Client: The target is the RlpA-like protein double-psi beta-barrel domain-containing protein from Botryobasidium botryosum: MFKNTLALVTLSTLAGLGASQIVGDITLYQLTYPESIHCGWSCPISGEWASVPQEIFDSYGCGVLVRLTYETAPFPTTVAPICDICTTCTDAEWEAPPVVFGELQHGTAPSLAVEYDI

The starting binder is an 85-residue minibinder: LFIQVFVATVLRMLKEAKSSKEEALIIDVYSAFMDYAKENGKIPTLEDLGFESEELRETFTEIMAQTAIDMAEYMLKEYGIDLNQ

The predicted pose of the binder on its target:
Amino acid sequence: MFKNTLALVTLSTLAGLGASQIVGDITLYQLTYPESIHCGWSCPISGEWASVPQEIFDSYGCGVLVRLTYETAPFPTTVAPICDICTTCTDAEWEAPPVVFGELQHGTAPSLAVEYDI
Amino acid sequence: LFIQVFVATVLRMLKEAKSSKEEALIIDVYSAFMDYAKENGKIPTLEDLGFESEELRETFTEIMAQTAIDMAEYMLKEYGIDLNQ
């Protein structure tokens, strides 16, 4: 049995070389008034936080700071903690309260193309 | 209320950070808070956090005080308290 393990490893090592190793493209939707927040006491009452899909939440958990960048020039960015789970989202859909949405875009768009960086 | 003001202060300072070094210092304060709370089961004071420099502590304290004022003003408007001016 011939098995060249070197060929299997090369792609994964490239993914690990960037300064910011965890990056993804999402659609960000605006949520309004949640009755409760999964992470509770550490979450800003202003709503400056993110609601993420279950898989993302399982990977990182409460209070992890994420950088969100609107993928339209001039590429506004903001930082927010993970605070809630969006059970209705697909893996590429996040939600955030109006304050986060407004920091990235001042228009009336129903959703934003956003890059996250952890 | 202190937790809310603290987190808001961290986020405000991160928005104003001019370099990745400044971001790292602010994130270190946030991480120290979270680690202290996790290890001790209680909320640290600013004195418990051990800032890297007096300049950082002074800046953080000043912004935190302004953030507390801003949040108090918001709460007054929300409850409809008459300030009569």

Where do they meet?

Consultant: The target offers a loop from W41 to S46, nearby E48 and C62, strand residues including G63, L65, R67, V79 and P81, and E103 on a helix. The binder's first helix lies along the loop and reaches V79 and P81, while its second meets G63, L65 and R67. All structures and binding outcomes here are computed, not measured. The starting binder is our initial working design.

Client: Binder L11, in the first helix, rests against target E48, V79 and P81. Choose a label for L to Y at position 11: beneficial, detrimental or neutral.

Consultant: Detrimental, by prediction. The design has no reliable placement on the target. Tyrosine's ring is probably too bulky for the space leucine fills, so L11 stays.

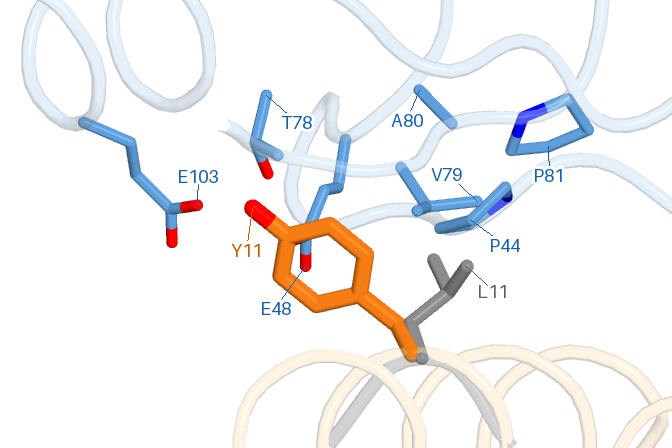
L to Y at position 11, overlaid on the earlier pose near target E48, V79 and P81, with the old side chain gray, the new one orange and target residues blue. The close-ups each come from a single predicted structure, whose polar contacts are dashed; the text follows the consensus of the predictions, so the two can differ.

Client: Binder K15 forms salt bridges with target E48 and E103. Does K to R at position 15 improve recognition?

Consultant: No, predicted recognition is essentially unaffected. Arginine pairs with E48 but loses E103. Preserving the positive charge beside this acidic patch may be enough. The working design keeps lysine.

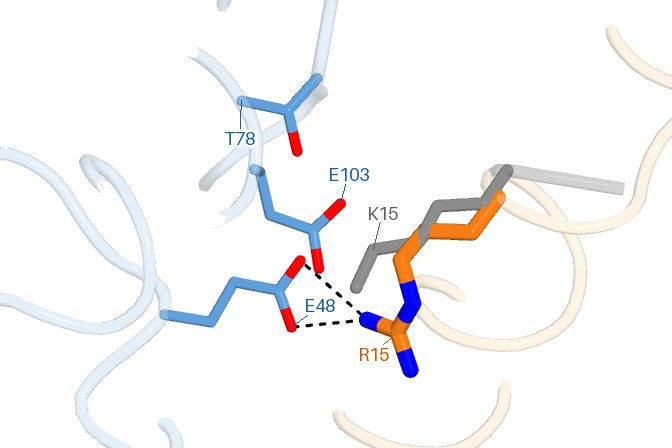
K to R at position 15, with target E48, T78 and E103.

Client: Binder A8, in the first helix, has no stable target contact. With A to S at position 8, how would it fare?

Consultant: Likely far better than the working design. Serine hydrogen-bonds to target S46 and to the backbone of I45 and S46. Nearby, binder Q4 rearranges its contacts and V5 meets I45, while M71 leaves it. A small hydroxyl seems well suited to the loop's exposed polar groups. S8 joins the working design.

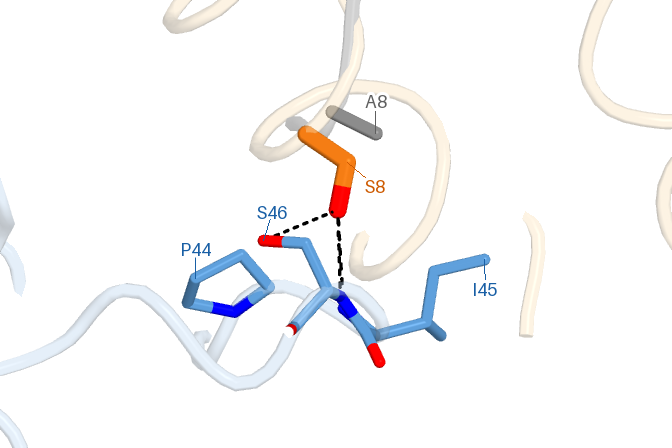
A to S at position 8, with target P44, I45 and S46.

Client: Given those hydrogen bonds from S8, I wonder whether S to P at position 8 makes a weaker binder.

Consultant: Yes, weaker in the prediction. Proline leans on target P44 and S46 without the hydrogen bonds, and binder L11 loses touch with P44. The missing hydroxyl probably matters, and proline may also strain the helix. We keep serine.

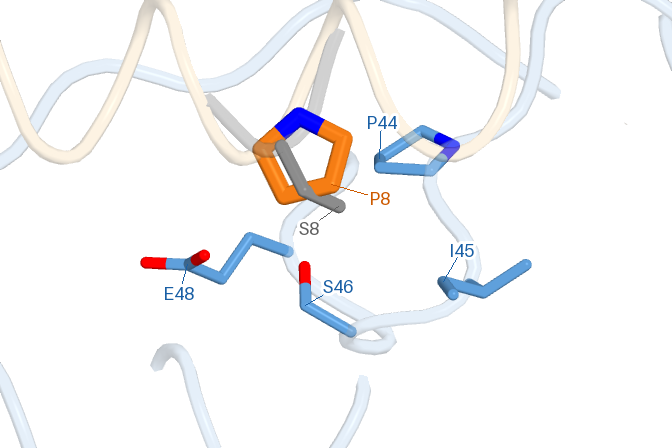
S to P at position 8, with target P44, I45, S46 and E48.

Client: Binder I3 sits against target W41. Y30, in the second helix, lies on G63 and L65 and hydrogen-bonds to the G63 backbone. Evaluate I to G at position 3 together with Y to T at position 30.

Consultant: Predicted affinity falls sharply, and no convincing bound arrangement emerges. Both mutations strip away contact surface, and glycine can loosen a helix, but their shares of the loss cannot be separated. Neither is kept.

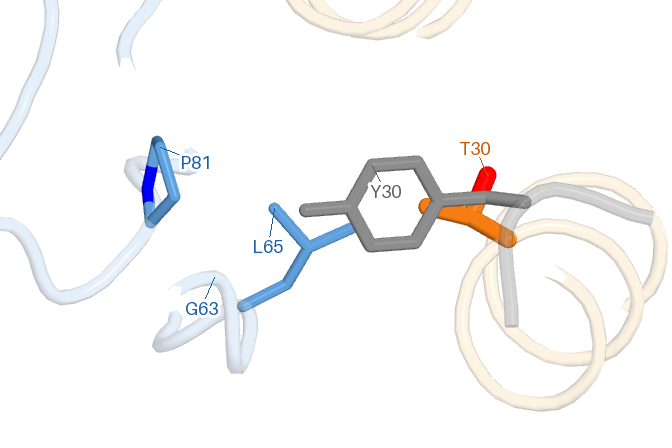
Y to T at position 30, with target G63, L65 and P81.

Client: Binder Q4 now touches target C43 and I45 and hydrogen-bonds to the backbone of G40 and I45. A37 only grazes W41. Q to P at position 4 plus A to K at position 37: good idea or bad?

Consultant: Good idea, as modelled affinity rises. P4 nestles against W41 and I45, retaining the backbone hydrogen bond to I45, while K37 makes no lasting contact. Binder I3 shifts from W41 to S42, and M34 leaves both. Proline is often tolerated in a helix's first turn and may stiffen this end, but neither mutation can be credited alone. Both enter the working design.

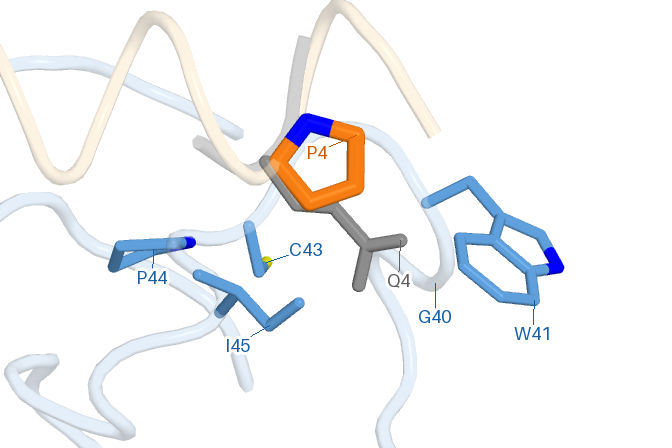
Q to P at position 4, with target G40, W41, C43, P44 and I45.

Client: Binder L1, at the chain's tip, just brushes target I45. Is L to Q at position 1 beneficial, detrimental or neutral?

Consultant: Beneficial, by prediction. Glutamine also only brushes I45, but binder I3 and K37 now settle against W41. A polar residue may suit this exposed end, though its own contacts do not explain the gain. Q1 is carried forward.

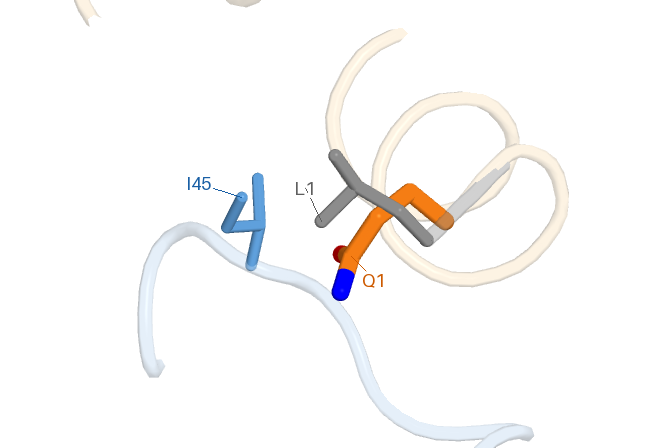
L to Q at position 1, with target I45.

Client: Binder L56, in the third helix, has no regular target contact. Does L to I at position 56 improve recognition?

Consultant: No, computed recognition is about the same. Isoleucine does not engage the target either, so the swap probably changes little at the interface. L56 stays.

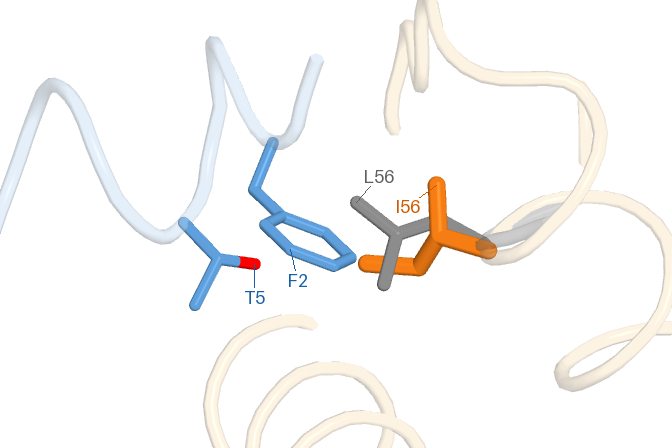
L to I at position 56, with the old binder overlaid on the new pose and target F2 and T5 drawn.

Client: Binder Y30 still contacts target L65 and G63, hydrogen-bonding to the latter's backbone. How would Y to F at position 30 fare?

Consultant: Likely far worse than the working design. Phenylalanine stays on L65 but loses G63, hydrogen bond included. Since only the hydroxyl is removed, that bond looks like an important anchor. We keep tyrosine.

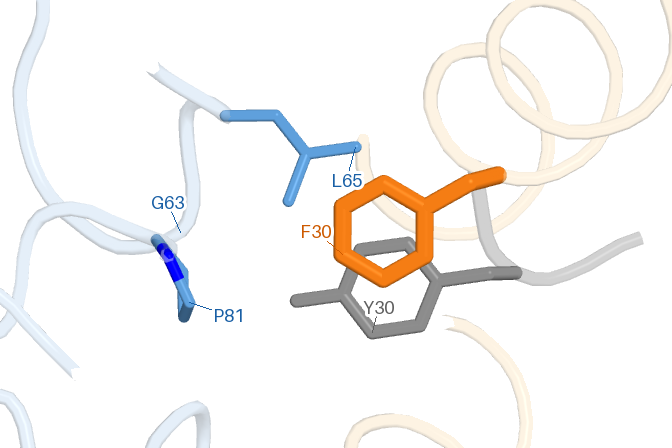
Y to F at position 30, with target G63, L65 and P81.

Client: Binder K21, in the second helix, has no steady partner on the target. Might K to E at position 21 weaken binding?

Consultant: Not weaker, just equivalent in the prediction. Glutamate finds no partner either, which suggests that charge here matters little. The working design is unchanged.

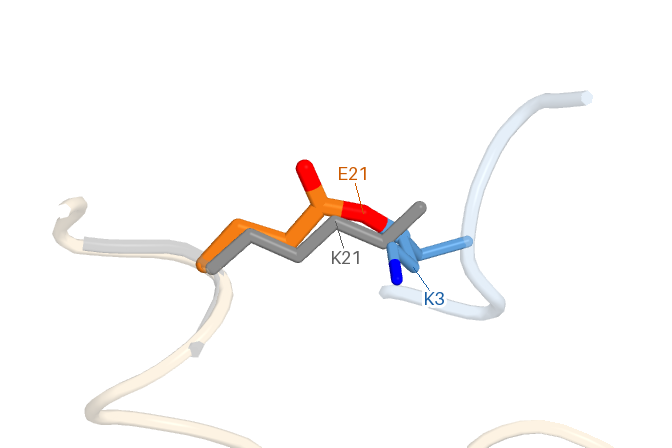
K to E at position 21, with the old binder overlaid on the new pose and target K3 drawn.

Client: Evaluate K to R at position 21, replacing that same unpaired lysine.

Consultant: There is no discernible effect on predicted affinity. Arginine keeps the charge and likewise forms no persistent contact, so K21 remains.

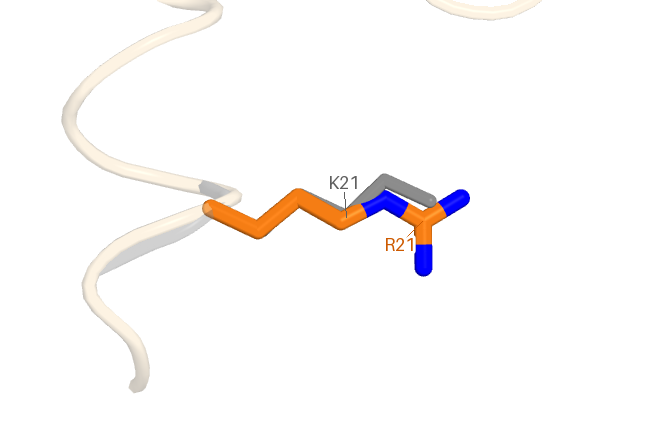
K to R at position 21, with no target residue near enough to draw.

Client: Binder L11 now sits among target P44, E48, V79 and P81. L to I at position 11: good idea or bad?

Consultant: Bad idea, as modelled binding drops. Isoleucine keeps P44, E48 and P81 but misses V79, and binder K37 comes off W41. Branching closer to the backbone probably fills the space less well. With tyrosine also disfavored, shape appears to matter here, and leucine stays.

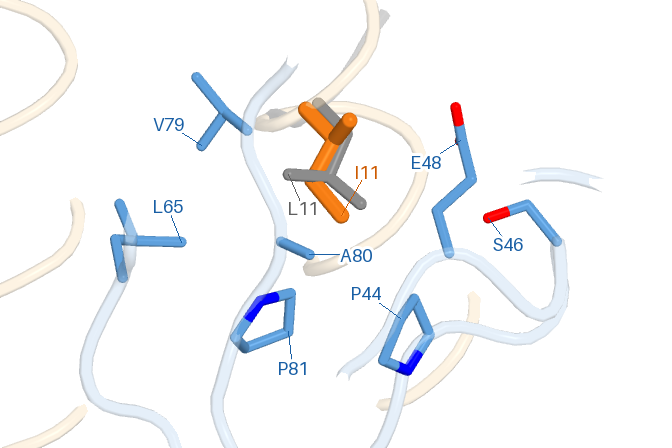
L to I at position 11, with target P44, E48, V79 and P81.

Client: Binder L14, a helical turn further along, rests on target V79. Which label fits L to F at position 14?

Consultant: Detrimental, by prediction. Phenylalanine still touches V79, and binder K15 gains a hydrogen bond to T78, but the salt bridge from binder E23 to target R67 disappears. The larger ring may nudge the binder out of position. We keep L14.

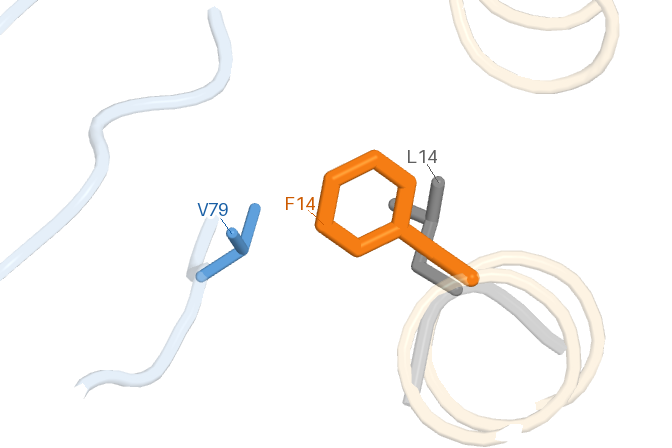
L to F at position 14, with the old binder overlaid on the new pose beside target V79.

Client: Binder L56 and T61, both in the third helix, lack stable target contacts. Does L to I at position 56 with T to D at position 61 improve recognition?

Consultant: No, predicted recognition is about level. Neither new residue engages the target. Binder I3 and K37 lose W41, apparently at little cost. Neither mutation is adopted.

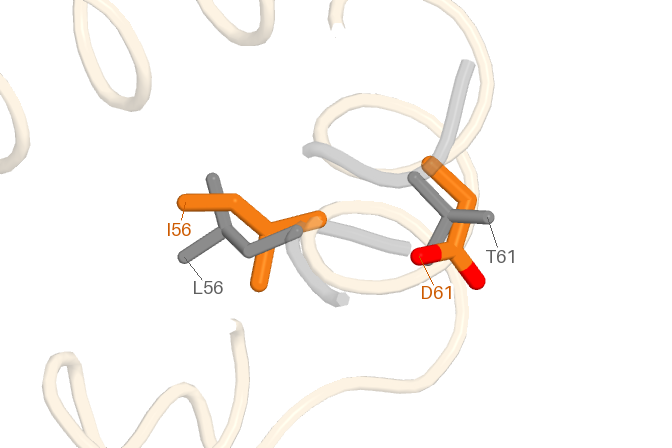
L to I at position 56 and T to D at position 61, with no target residue near enough to draw.

Client: Binder S20, in the second helix, has no consistent target contact, just like L56. How would S to K at position 20 with L to I at position 56 fare?

Consultant: Likely on par with the working design, which we keep. Neither side chain finds a partner. I3 and K37 again lose W41, suggesting those contacts are dispensable.

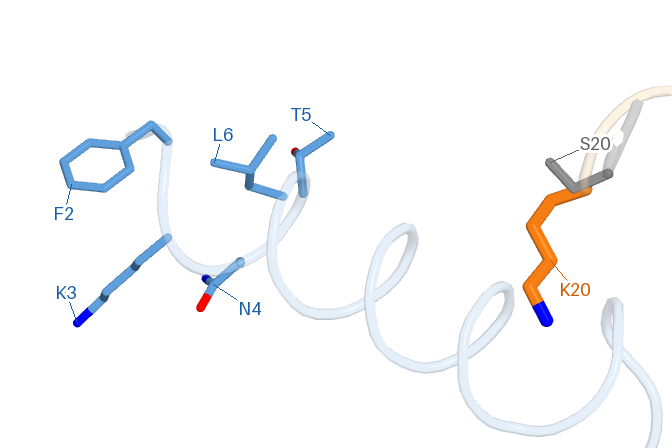
S to K at position 20, with target F2, K3, N4, T5 and L6.

Client: Binder K38, in the second helix, hydrogen-bonds to the backbone of target C62. Would K to F at position 38 make a weaker binder?

Consultant: Not weaker, just comparable as modelled. Phenylalanine gives up the hydrogen bond and lies against W41 and C62, so nonpolar contact may offset the loss. K38 stays.

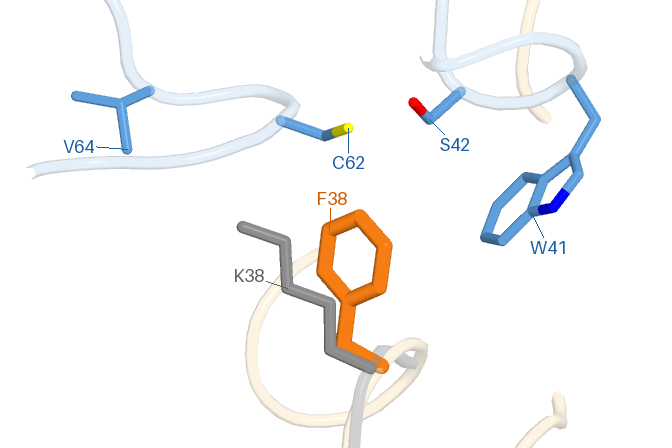
K to F at position 38, with target W41, S42, C62 and V64.

Client: Back to the unpaired binder K21. Evaluate K to W at position 21.

Consultant: Predicted affinity shows no clear change. Even this large ring gains no steady hold on the target, consistent with a position outside the interface. Lysine remains.

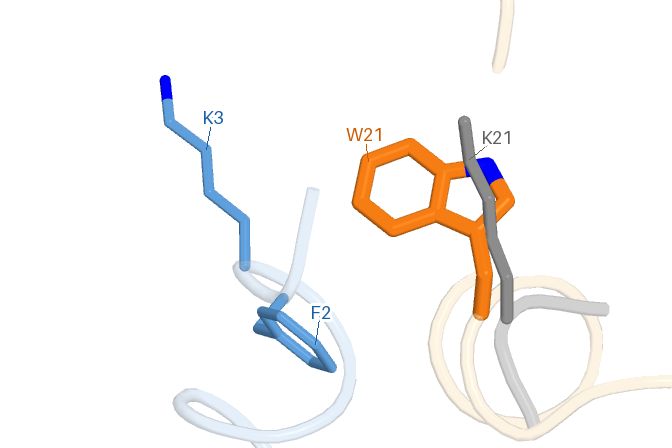
K to W at position 21, with target F2 and K3.

Client: Binder Q1 lightly touches target I45. Q to W at position 1: good idea or bad?

Consultant: Bad idea, since computed binding drops. Tryptophan merely skims W41, burying little of its ring. Glutamine outdoes both leucine and tryptophan, hinting that this tip prefers a polar residue, though the contacts do not establish why. Q1 stays.

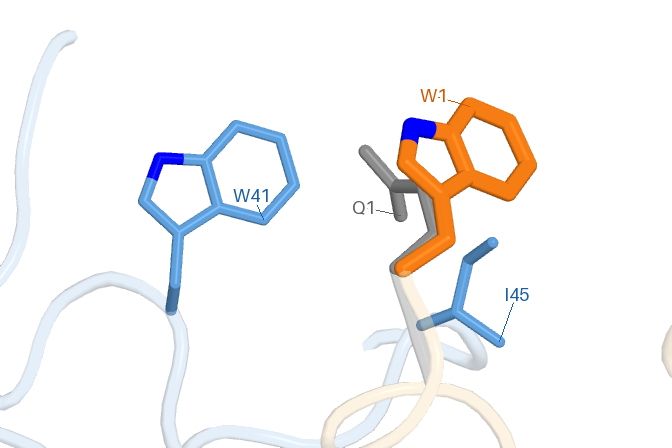
Q to W at position 1, with the old binder overlaid on the new pose near target W41 and I45.

Client: Binder P4 touches target W41 and I45, with a backbone hydrogen bond to I45. L11 contacts P44, E48, V79 and P81. Choose a label for P to L at position 4 with L to I at position 11.

Consultant: Strongly detrimental, by prediction, and where the binder sits becomes uncertain. Isoleucine at 11 is already unfavorable alone. Losing proline's rigidity may add to that, but the position 4 mutation is never seen by itself. Neither is kept.

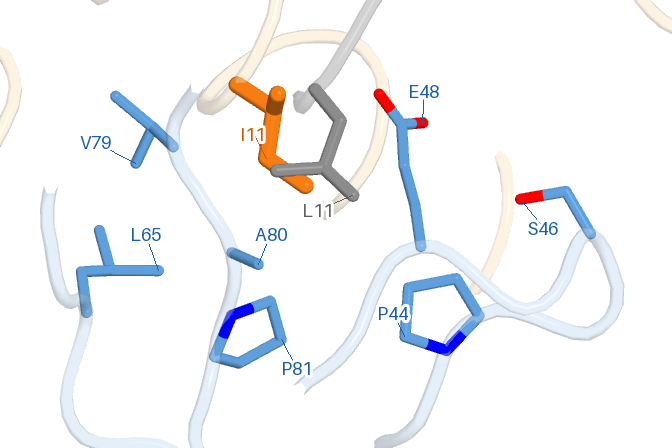
L to I at position 11, with target P44, E48, V79 and P81.

Client: Which design is best overall?

Consultant: The working design with Q1, P4, S8 and K37. It is predicted to bind far better than the starting binder, with a confidently modelled interface. Its sequence is: QFIPVFVSTVLRMLKEAKSSKEEALIIDVYSAFMDYKKENGKIPTLEDLGFESEELRETFTEIMAQTAIDMAEYMLKEYGIDLNQ

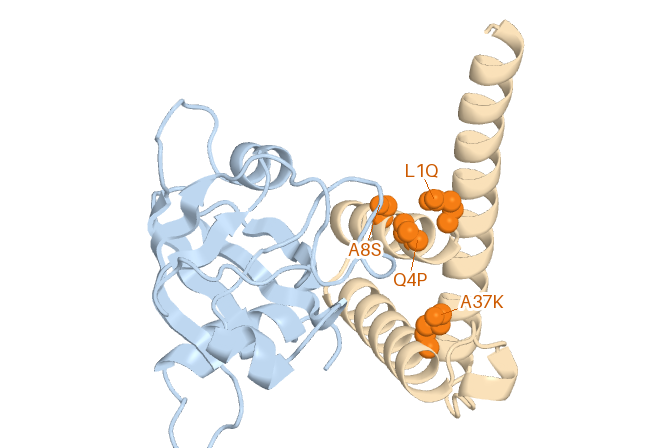
The final complex, with the target pale blue, the binder pale orange and side chains that differ from the start as orange spheres.

Client: So what does this target want from a binder?

Consultant: The predictions favor well-placed hydrogen bonds to its backbone on either side of a closely fitted hydrophobic patch. On the binder, that means serine at 8 for target I45 and S46, and tyrosine at 30 for G63. Between them, leucines at 11 and 14 cover the surface around V79, with L11 also reaching P44 and P81.

Position 15 does equally well with lysine or arginine beside target E48, and binder E23 pairs with R67. At the binder's N-terminal end, the predictions favor polar Q1 and nonpolar residues along the W41 to I45 loop, including P4, whose benefit is seen only together with K37. Position 38 accepts lysine or phenylalanine, while the mutations at 20, 21, 56 and 61 make little difference.

They argue against removing the hydroxyl at 8 or 30, putting tyrosine or isoleucine at 11, enlarging 14 to phenylalanine, or leaving a large hydrophobic side chain at position 1.